# Substitutions in an antibody Fv against an SMI1/KNR4 family protein

The target is an SMI1/KNR4 family protein from Gammaproteobacteria, or possibly one domain of it. Its binding site spans helices, strands and loops, mixing aromatic and aliphatic side chains with many acidic ones.

Target sequence: MLSQKVKQYLTNQGWWFDDASEDYKSALSKLGINQSSEMYEFYVHAEDGPTFYSRKKEIYQLGWFILNSDYELDLKRTHNSLGLSEEYIPLDSFEGEYGFFYNKETGEVAELSLGDKLEAFKAGNSQPRWKNYNAFIEWFFEL

Starting antibody Fv: VH: QITLKESGPTLVKPTQTLTLTCTVSGFPLSKAPIHWIRQPPGKALEWLGVINVLGKKKYNAAFMSRLTITKDNSKNQVVLTMNNMDPVDTATYYCARLKYSPLDEAYWGQGTLVTVSS VL: DIQMTQSPSSLSASVGDRVTITCKASQDIYKRLAWYQQKPGKAPKLLIYDASNRDTGVPDRFSGSGYGTDFTFTISSLQPEDIATYFCQQLFRAPFTFGQGTKLEIK

Co-folded model of the target and the binder:
Amino acid sequence: MLSQKVKQYLTNQGWWFDDASEDYKSALSKLGINQSSEMYEFYVHAEDGPTFYSRKKEIYQLGWFILNSDYELDLKRTHNSLGLSEEYIPLDSFEGEYGFFYNKETGEVAELSLGDKLEAFKAGNSQPRWKNYNAFIEWFFEL
Amino acid sequence: QITLKESGPTLVKPTQTLTLTCTVSGFPLSKAPIHWIRQPPGKALEWLGVINVLGKKKYNAAFMSRLTITKDNSKNQVVLTMNNMDPVDTATYYCARLKYSPLDEAYWGQGTLVTVSS
Amino acid sequence: DIQMTQSPSSLSASVGDRVTITCKASQDIYKRLAWYQQKPGKAPKLLIYDASNRDTGVPDRFSGSGYGTDFTFTISSLQPEDIATYFCQQLFRAPFTFGQGTKLEIK
């Protein structure tokens, strides 16, 4: 269940919609995202254009990017170029060789940079920064 | 290797329906949205609409009563239909992929000039 | 709809000059702005995406900056082949509207 802090923040910004987007439901299902996850609930109800902006960073409105960009290239970079396993999906464009990755099997979110951070993570020498999507998105919106 | 090409009539009479076909190659149409954009001679570009990877459409409200965009993924074709053409609709019509992120690639067709006159 | 106001409408400059074109959005579009070059009889060519990033193969003399509502496109040293019309497009919210364009000529 998506955190009440997050829902209240989105409502206050005018970015929360009680009726879930049927298009974004379809987009997330295409990616294999669990319909019961807090991550799914966020992306089918929340929107401020193609991205969300906070902390001088942008993350995708993932449903929008799956439907309106070649998001398969983001997946290919994640799995082939960065060498992350198939359960990881990118939450942003990896601008500046830095980005956030959601594990659709565990619900954890990793913060990774190309170089030492990525290599340590792949070697098992570091852990995802957030244990679930609520923790990540509360951090992202500074809640 | 990626190409988009517009085809269809270059001359249309007022009140007739325009049908243009965008044929794509070098990528599967199921993986990228296709936009239609036109440019009247000597004037600004006008965004007409888009069909996304699921076949859902969004239209510019100014054209929405006359405009239909459809696609056939198996034929790599996107079709623009615009009813009740008027001389003010004379323009070069483009189909395009737009760039939203660093990994997207922008591609435009060469365009086709459609003249609407008696 | 988001209106894009571009200035100037036309510009004459000499080879080697620094050229600056501006675009103003009627509301906050963050960095979601593209710049295009269009030569006569040709399709538009993307130069800059997300306000400041050059597309692949675009010469270093082309640059962009801005965030929010005010955006600037710059050619640092004008070349003869840069004669074209330049325009911006916002990619924040449909309809994805364009500026009216700036016709650039060599003196």

HC and LC mark residues of the antibody's heavy and light variable domains, numbered sequentially along each chain. All structures and outcomes here are computed predictions, and real binding may differ.

In the starting model, the HC loops mainly face the target stretch from Trp64 to Arg77. The LC loops meet a neighbouring surface that includes target Asp48, Tyr53, Glu58 and Glu95.

## 1. HC p.Lys56Arg

Against the starting sequence, the HC p.Lys56Arg candidate loses heavily on predicted affinity. HC Lys56, in CDR-H2, rests against target Asp23. Arginine keeps the positive charge, yet the antibody can no longer be placed reliably on the target. Its broader end group may fit poorly, but there are no dependable contacts to confirm this. The parent sequence is unchanged.

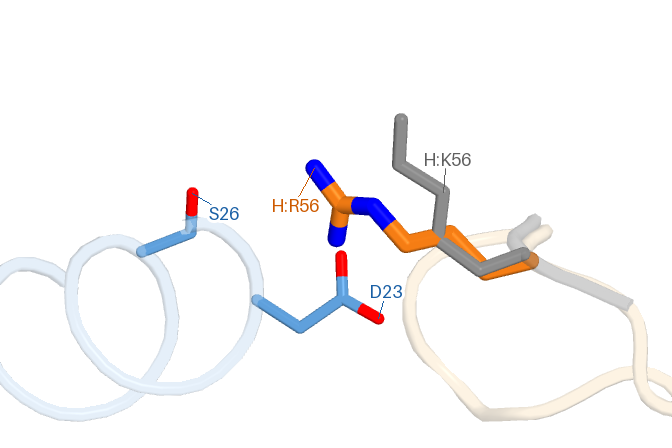
HC p.Lys56Arg overlaid on the parent pose, with the old side chain in gray, the new one in orange, and target Asp23 and Ser26 in blue. Here and below, any dashes link polar atoms that lie close in one sampled model; only those that persist from model to model count as bonds in the text.

## 2. HC p.Leu54Ala + p.Tyr100Arg

The effect of HC p.Leu54Ala + p.Tyr100Arg on modelled binding is strongly negative. In the parent, HC Leu54 in CDR-H2 touches target Ser26 and Leu67, while HC Tyr100 in CDR-H3 lies against target Trp64. The candidate has no convincing bound arrangement. Shortening the leucine and putting a charge beside the tryptophan could each cost hydrophobic packing, so neither can be singled out. Both are dropped.

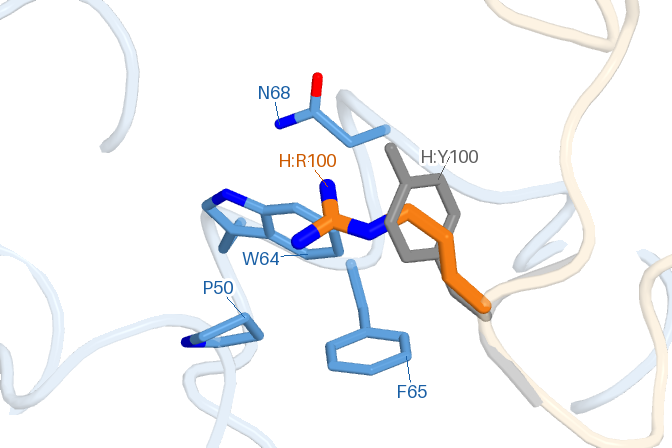
HC p.Tyr100Arg overlaid on the parent pose near target Pro50, Trp64, Phe65 and Asn68.

## 3. HC p.Pro102Arg + p.Leu103Ile

Note that HC p.Pro102Arg + p.Leu103Ile greatly weakens expected affinity for the target. Within CDR-H3, HC Pro102 meets target Ser93, and HC Leu103 sits against target Leu73, Asp74 and Arg77. With both replaced, the antibody's position becomes uncertain. Losing proline may loosen the loop, and isoleucine branches closer to the backbone than leucine, but the two effects cannot be separated. The parent sequence stays.

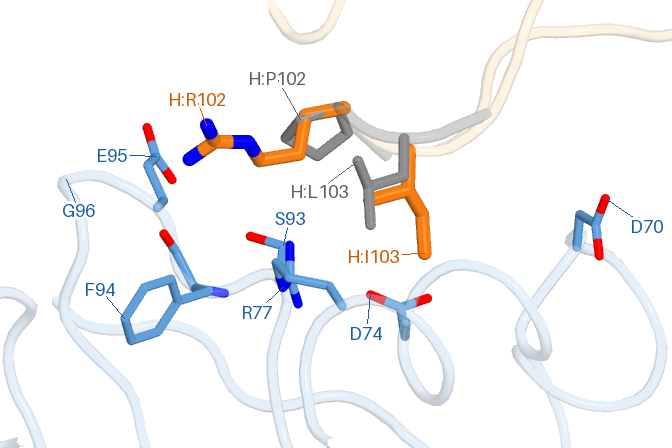
HC p.Pro102Arg + p.Leu103Ile overlaid on the parent pose near target Asp74, Arg77, Ser93 and Glu95.

## 4. HC p.Val53Lys

With HC p.Val53Lys, predicted binding goes up. Valine at this CDR-H2 position simply leans on target Leu67. Lysine keeps that contact, forms a salt bridge with target Glu72 and hydrogen-bonds to the backbone of target Ile66 and Ser69. Its own backbone also bonds to that of target Leu67.

The long chain and charged tip appear to outweigh losses elsewhere: HC Lys31 leaves target Glu72, HC Leu103 leaves target Arg77, and LC Tyr30 loses its hydrogen bond to target Asp48. This candidate becomes the parent sequence.

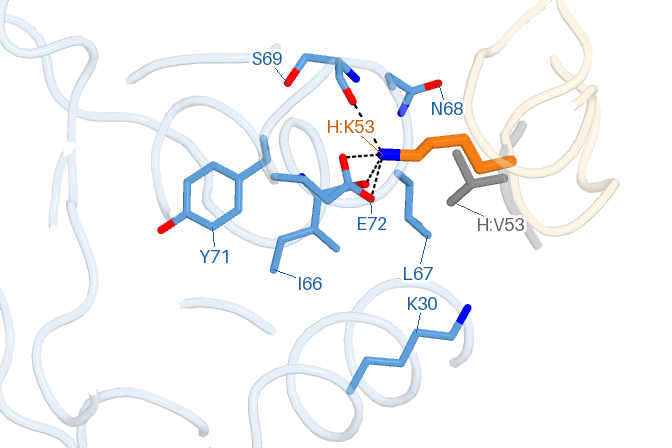
HC p.Val53Lys with target Ile66, Leu67, Ser69 and Glu72.

## 5. HC p.Tyr100Phe

Against the parent sequence, HC p.Tyr100Phe wins by a wide margin on computed affinity. Both the parent's tyrosine and the new phenylalanine nestle against target Trp64 and Phe65, so the contacts do not explain the gain. One possibility is that tyrosine's hydroxyl pays a penalty for shedding water in this aromatic patch. The substitution is carried forward alongside HC Lys53.

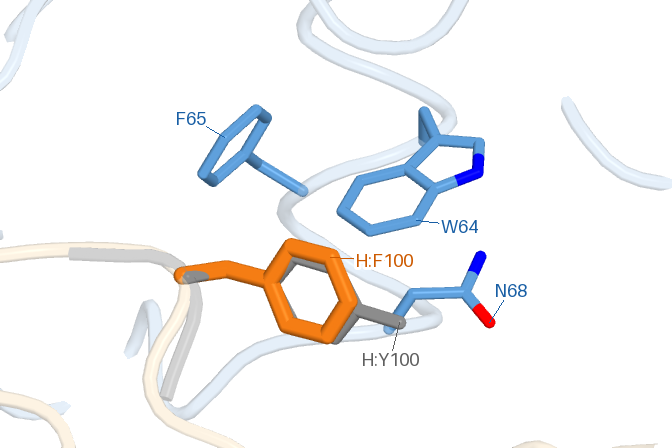
HC p.Tyr100Phe with target Trp64, Phe65 and Asn68.

## 6. LC p.Arg32His

The effect of LC p.Arg32His on predicted binding is negative. LC Arg32, in CDR-L1, forms a salt bridge with target Glu58. Histidine still touches and hydrogen-bonds to that glutamate, but it is mostly neutral, and the missing charge is a likely cause of the decline.

LC Phe92 also loses contact with target Tyr53. New hydrogen bonds from LC Tyr67 to target Tyr53 and from LC Arg93 to the target Asp48 backbone do not compensate, and the substitution is set aside.

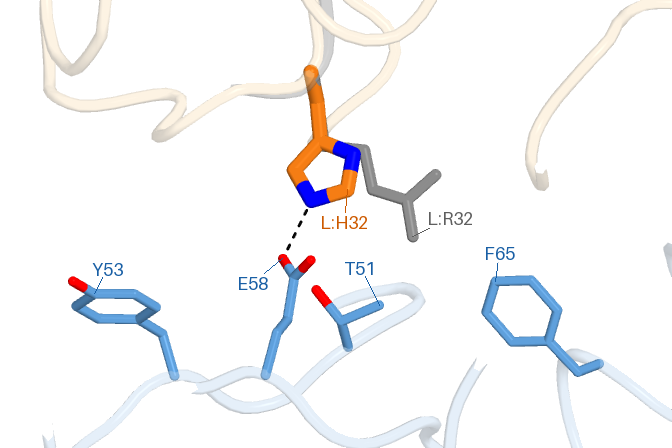
LC p.Arg32His with target Thr51, Tyr53, Glu58 and Phe65.

## 7. HC p.Asn52Gln

Note that HC p.Asn52Gln sharply weakens modelled affinity. HC Asn52, in CDR-H2, lies against target Leu67. Glutamine, one methylene longer, instead touches and hydrogen-bonds to target Asn68, while LC Arg93 gains a bond to the target Asp48 backbone. The shorter side chain may fit better beside target Leu67, although the contacts hardly account for so large a drop. Extra hydrogen bonds do not guarantee improvement, and asparagine stays.

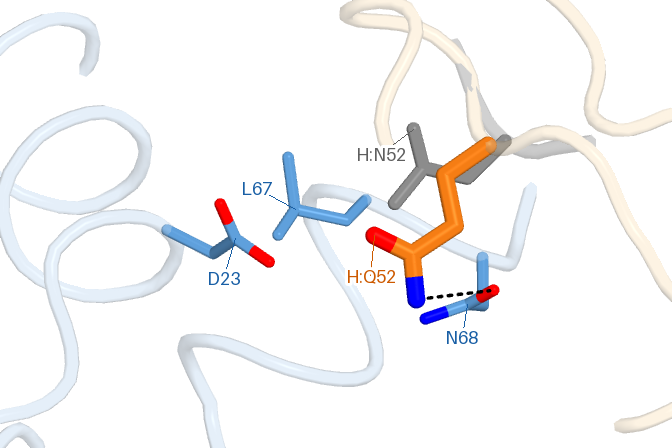
HC p.Asn52Gln with target Asp23, Leu67 and Asn68.

## 8. HC p.Phe100Leu + LC p.Lys31Asn

With HC p.Phe100Leu + LC p.Lys31Asn, expected binding falls steeply, and no trustworthy complex emerges. Leucine removes the aromatic ring that meets target Trp64 and Phe65. Asparagine removes the CDR-L1 charge that pairs with target Glu95. Either loss, or both, could be responsible, and neither substitution is kept.

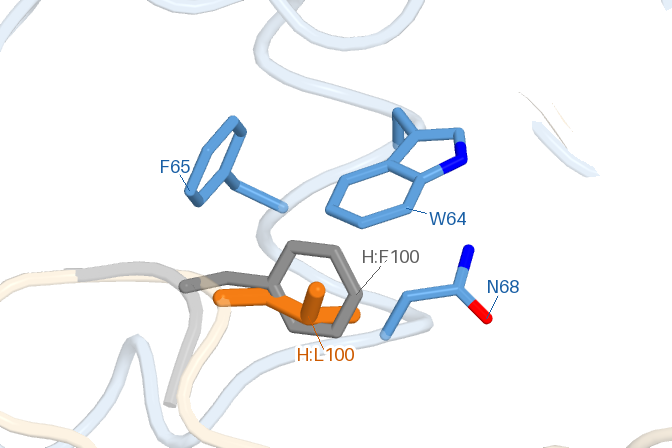
HC p.Phe100Leu with target Trp64, Phe65 and Asn68.

## 9. LC p.Phe92Asn

Against the parent sequence, LC p.Phe92Asn loses on predicted affinity. LC Phe92, in CDR-L3, rests on target Tyr53, whereas asparagine only grazes target Gly49 and Pro50. The smaller side chain seems unable to reach the tyrosine. LC Asp50 also comes close to target Glu58, which may add repulsion. The parent sequence is retained.

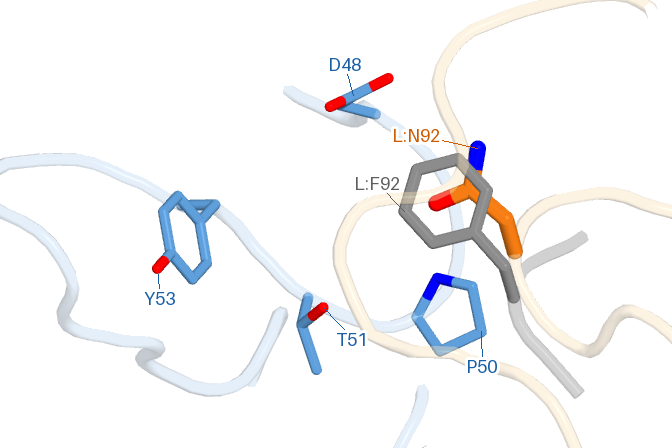
LC p.Phe92Asn with target Asp48, Pro50, Thr51 and Tyr53.

## 10. HC p.Leu103His

The effect of HC p.Leu103His on computed binding is strongly negative. In the current parent's model, HC Leu103 touches target Leu73, Asp74 and, once again, Arg77. Histidine keeps the first two partners and adds a hydrogen bond to the aspartate, but misses the arginine. This surface seems to suit leucine's nonpolar shape better than a flat, polar ring, despite the charges around it. Leucine stays.

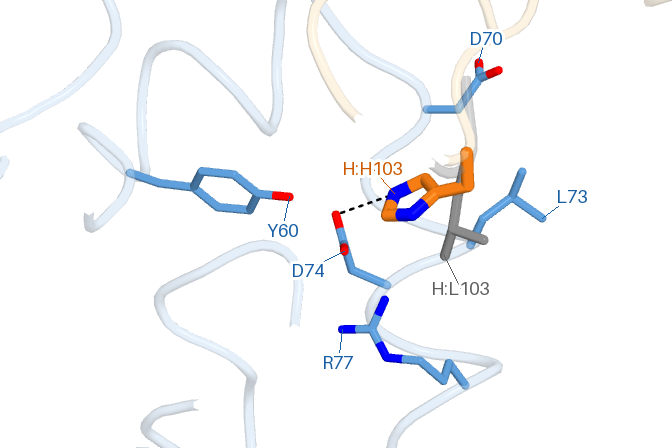
HC p.Leu103His with target Leu73, Asp74 and Arg77.

## 11. LC p.Phe92Ser

Note that LC p.Phe92Ser weakens predicted affinity for the target. Like asparagine, serine gives up the contact with target Tyr53 and merely brushes target Gly49 and Pro50. Two short polar replacements behaving alike support the inference that reach matters here. This candidate is not carried forward.

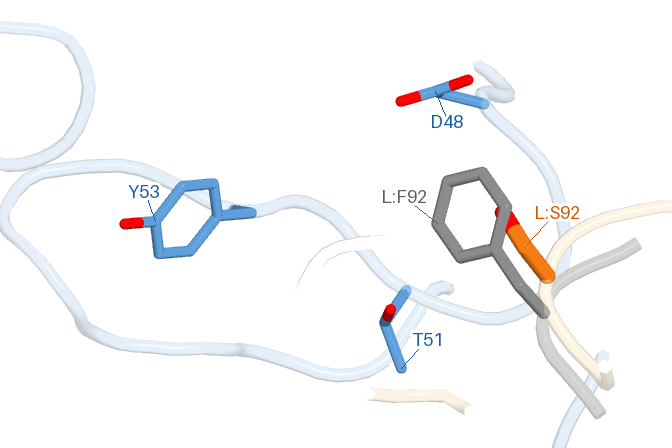
LC p.Phe92Ser with target Asp48, Thr51 and Tyr53.

## 12. LC p.Tyr30His

With LC p.Tyr30His, modelled binding goes down. Either ring at this CDR-L1 position lies against target Tyr53, but the neighbours change: LC Phe92 loses its contact with that tyrosine, and framework residue LC Tyr67 gains one. The smaller, more polar histidine may support this aromatic cluster less well. The parent sequence keeps its tyrosine.

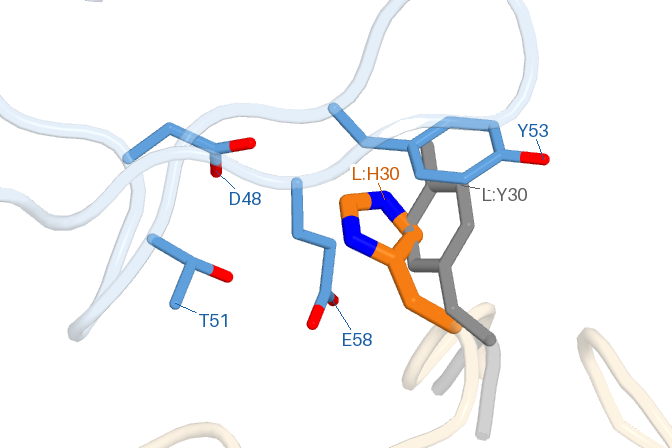
LC p.Tyr30His with target Asp48, Thr51, Tyr53 and Glu58.

## 13. HC p.Leu54Trp + p.Ser101Lys

Against the parent sequence, HC p.Leu54Trp + p.Ser101Lys loses on expected affinity. HC Leu54 now touches only target Leu67, and tryptophan adds target Ser26, Ala27 and Lys30. HC Ser101, in CDR-H3, scarcely reaches target Tyr60, Phe65 and Asp74. Lysine presses against these and target Ser69, hydrogen-bonds to the target Asp70 backbone and forms a salt bridge with target Asp74.

Elsewhere, LC Arg32 gains contact with target Tyr53, and HC Asp104 leaves target Ser69. The richer contacts do not explain the decline. Crowding or the cost of burying a charge might, but neither substitution is tested alone. Both are dropped.

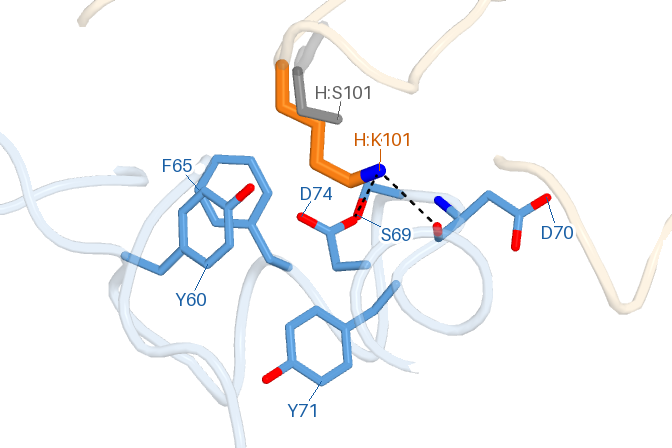
HC p.Ser101Lys with target Tyr60, Phe65, Ser69, Asp70 and Asp74.

## 14. LC p.Arg32Lys + p.Phe92Lys

The effect of LC p.Arg32Lys + p.Phe92Lys on predicted binding is positive. LC Lys32 preserves arginine's salt bridge with target Glu58 and adds contact with target Tyr53. LC Lys92 reaches that tyrosine as phenylalanine does, while also forming a salt bridge with target Asp48 and hydrogen bonds to the backbone of target Asp48 and Thr51.

Further contacts appear between HC Phe100 and target Pro50, HC Ser101 and target Tyr60, and LC Lys31 and target Tyr53. Lysine plausibly suits this surface by offering a hydrocarbon stem to the ring and a positive tip to the acids. The gain belongs to the pair, and both substitutions are kept.

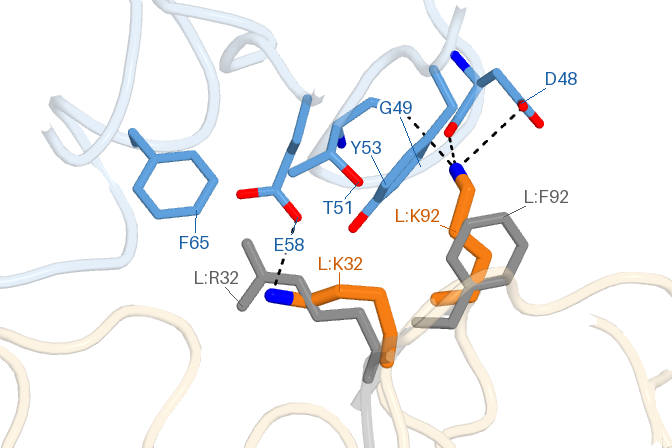
LC p.Arg32Lys + p.Phe92Lys with target Asp48, Thr51, Tyr53 and Glu58.

## What the predictions favor

Candidate 14 ranks highest, with predicted binding far better than that of the start. It carries HC p.Val53Lys + p.Tyr100Phe and LC p.Arg32Lys + p.Phe92Lys.

Final sequence: VH: QITLKESGPTLVKPTQTLTLTCTVSGFPLSKAPIHWIRQPPGKALEWLGVINKLGKKKYNAAFMSRLTITKDNSKNQVVLTMNNMDPVDTATYYCARLKFSPLDEAYWGQGTLVTVSS VL: DIQMTQSPSSLSASVGDRVTITCKASQDIYKKLAWYQQKPGKAPKLLIYDASNRDTGVPDRFSGSGYGTDFTFTISSLQPEDIATYFCQQLKRAPFTFGQGTKLEIK

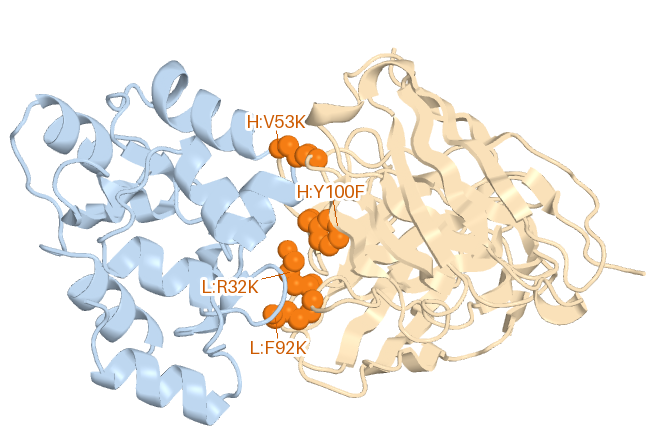
The final complex, with the target in pale blue, the antibody in pale orange and side chains that differ from the start as orange spheres.

The predictions favor nonpolar packing combined with well-placed positive charges. Packing comes from phenylalanine at HC 100 against target Trp64 and Phe65, leucine at HC 103 against target Leu73 and Asp74, and tyrosine at LC 30 against target Tyr53. LC 92 appears to need a side chain long enough to reach that same tyrosine, while HC 52 does better with asparagine than glutamine.

For charge, the favored design pairs lysines at HC 53, LC 31, LC 32 and LC 92 with target Glu72, Glu95, Glu58 and Asp48, respectively. HC Arg97 also pairs with target Asp70, and LC Arg93 with target Asp48, though neither is varied.

The predictions disfavor short polar residues at LC 92, histidine at HC 103, LC 30 or LC 32, and arginine at HC 56. Evidence from paired substitutions also suggests caution about removing the ring at HC 100 or changing HC Leu54, Ser101 or Pro102. Even on this acidic target, added charge or bulk is expected to help only where the side chain fits.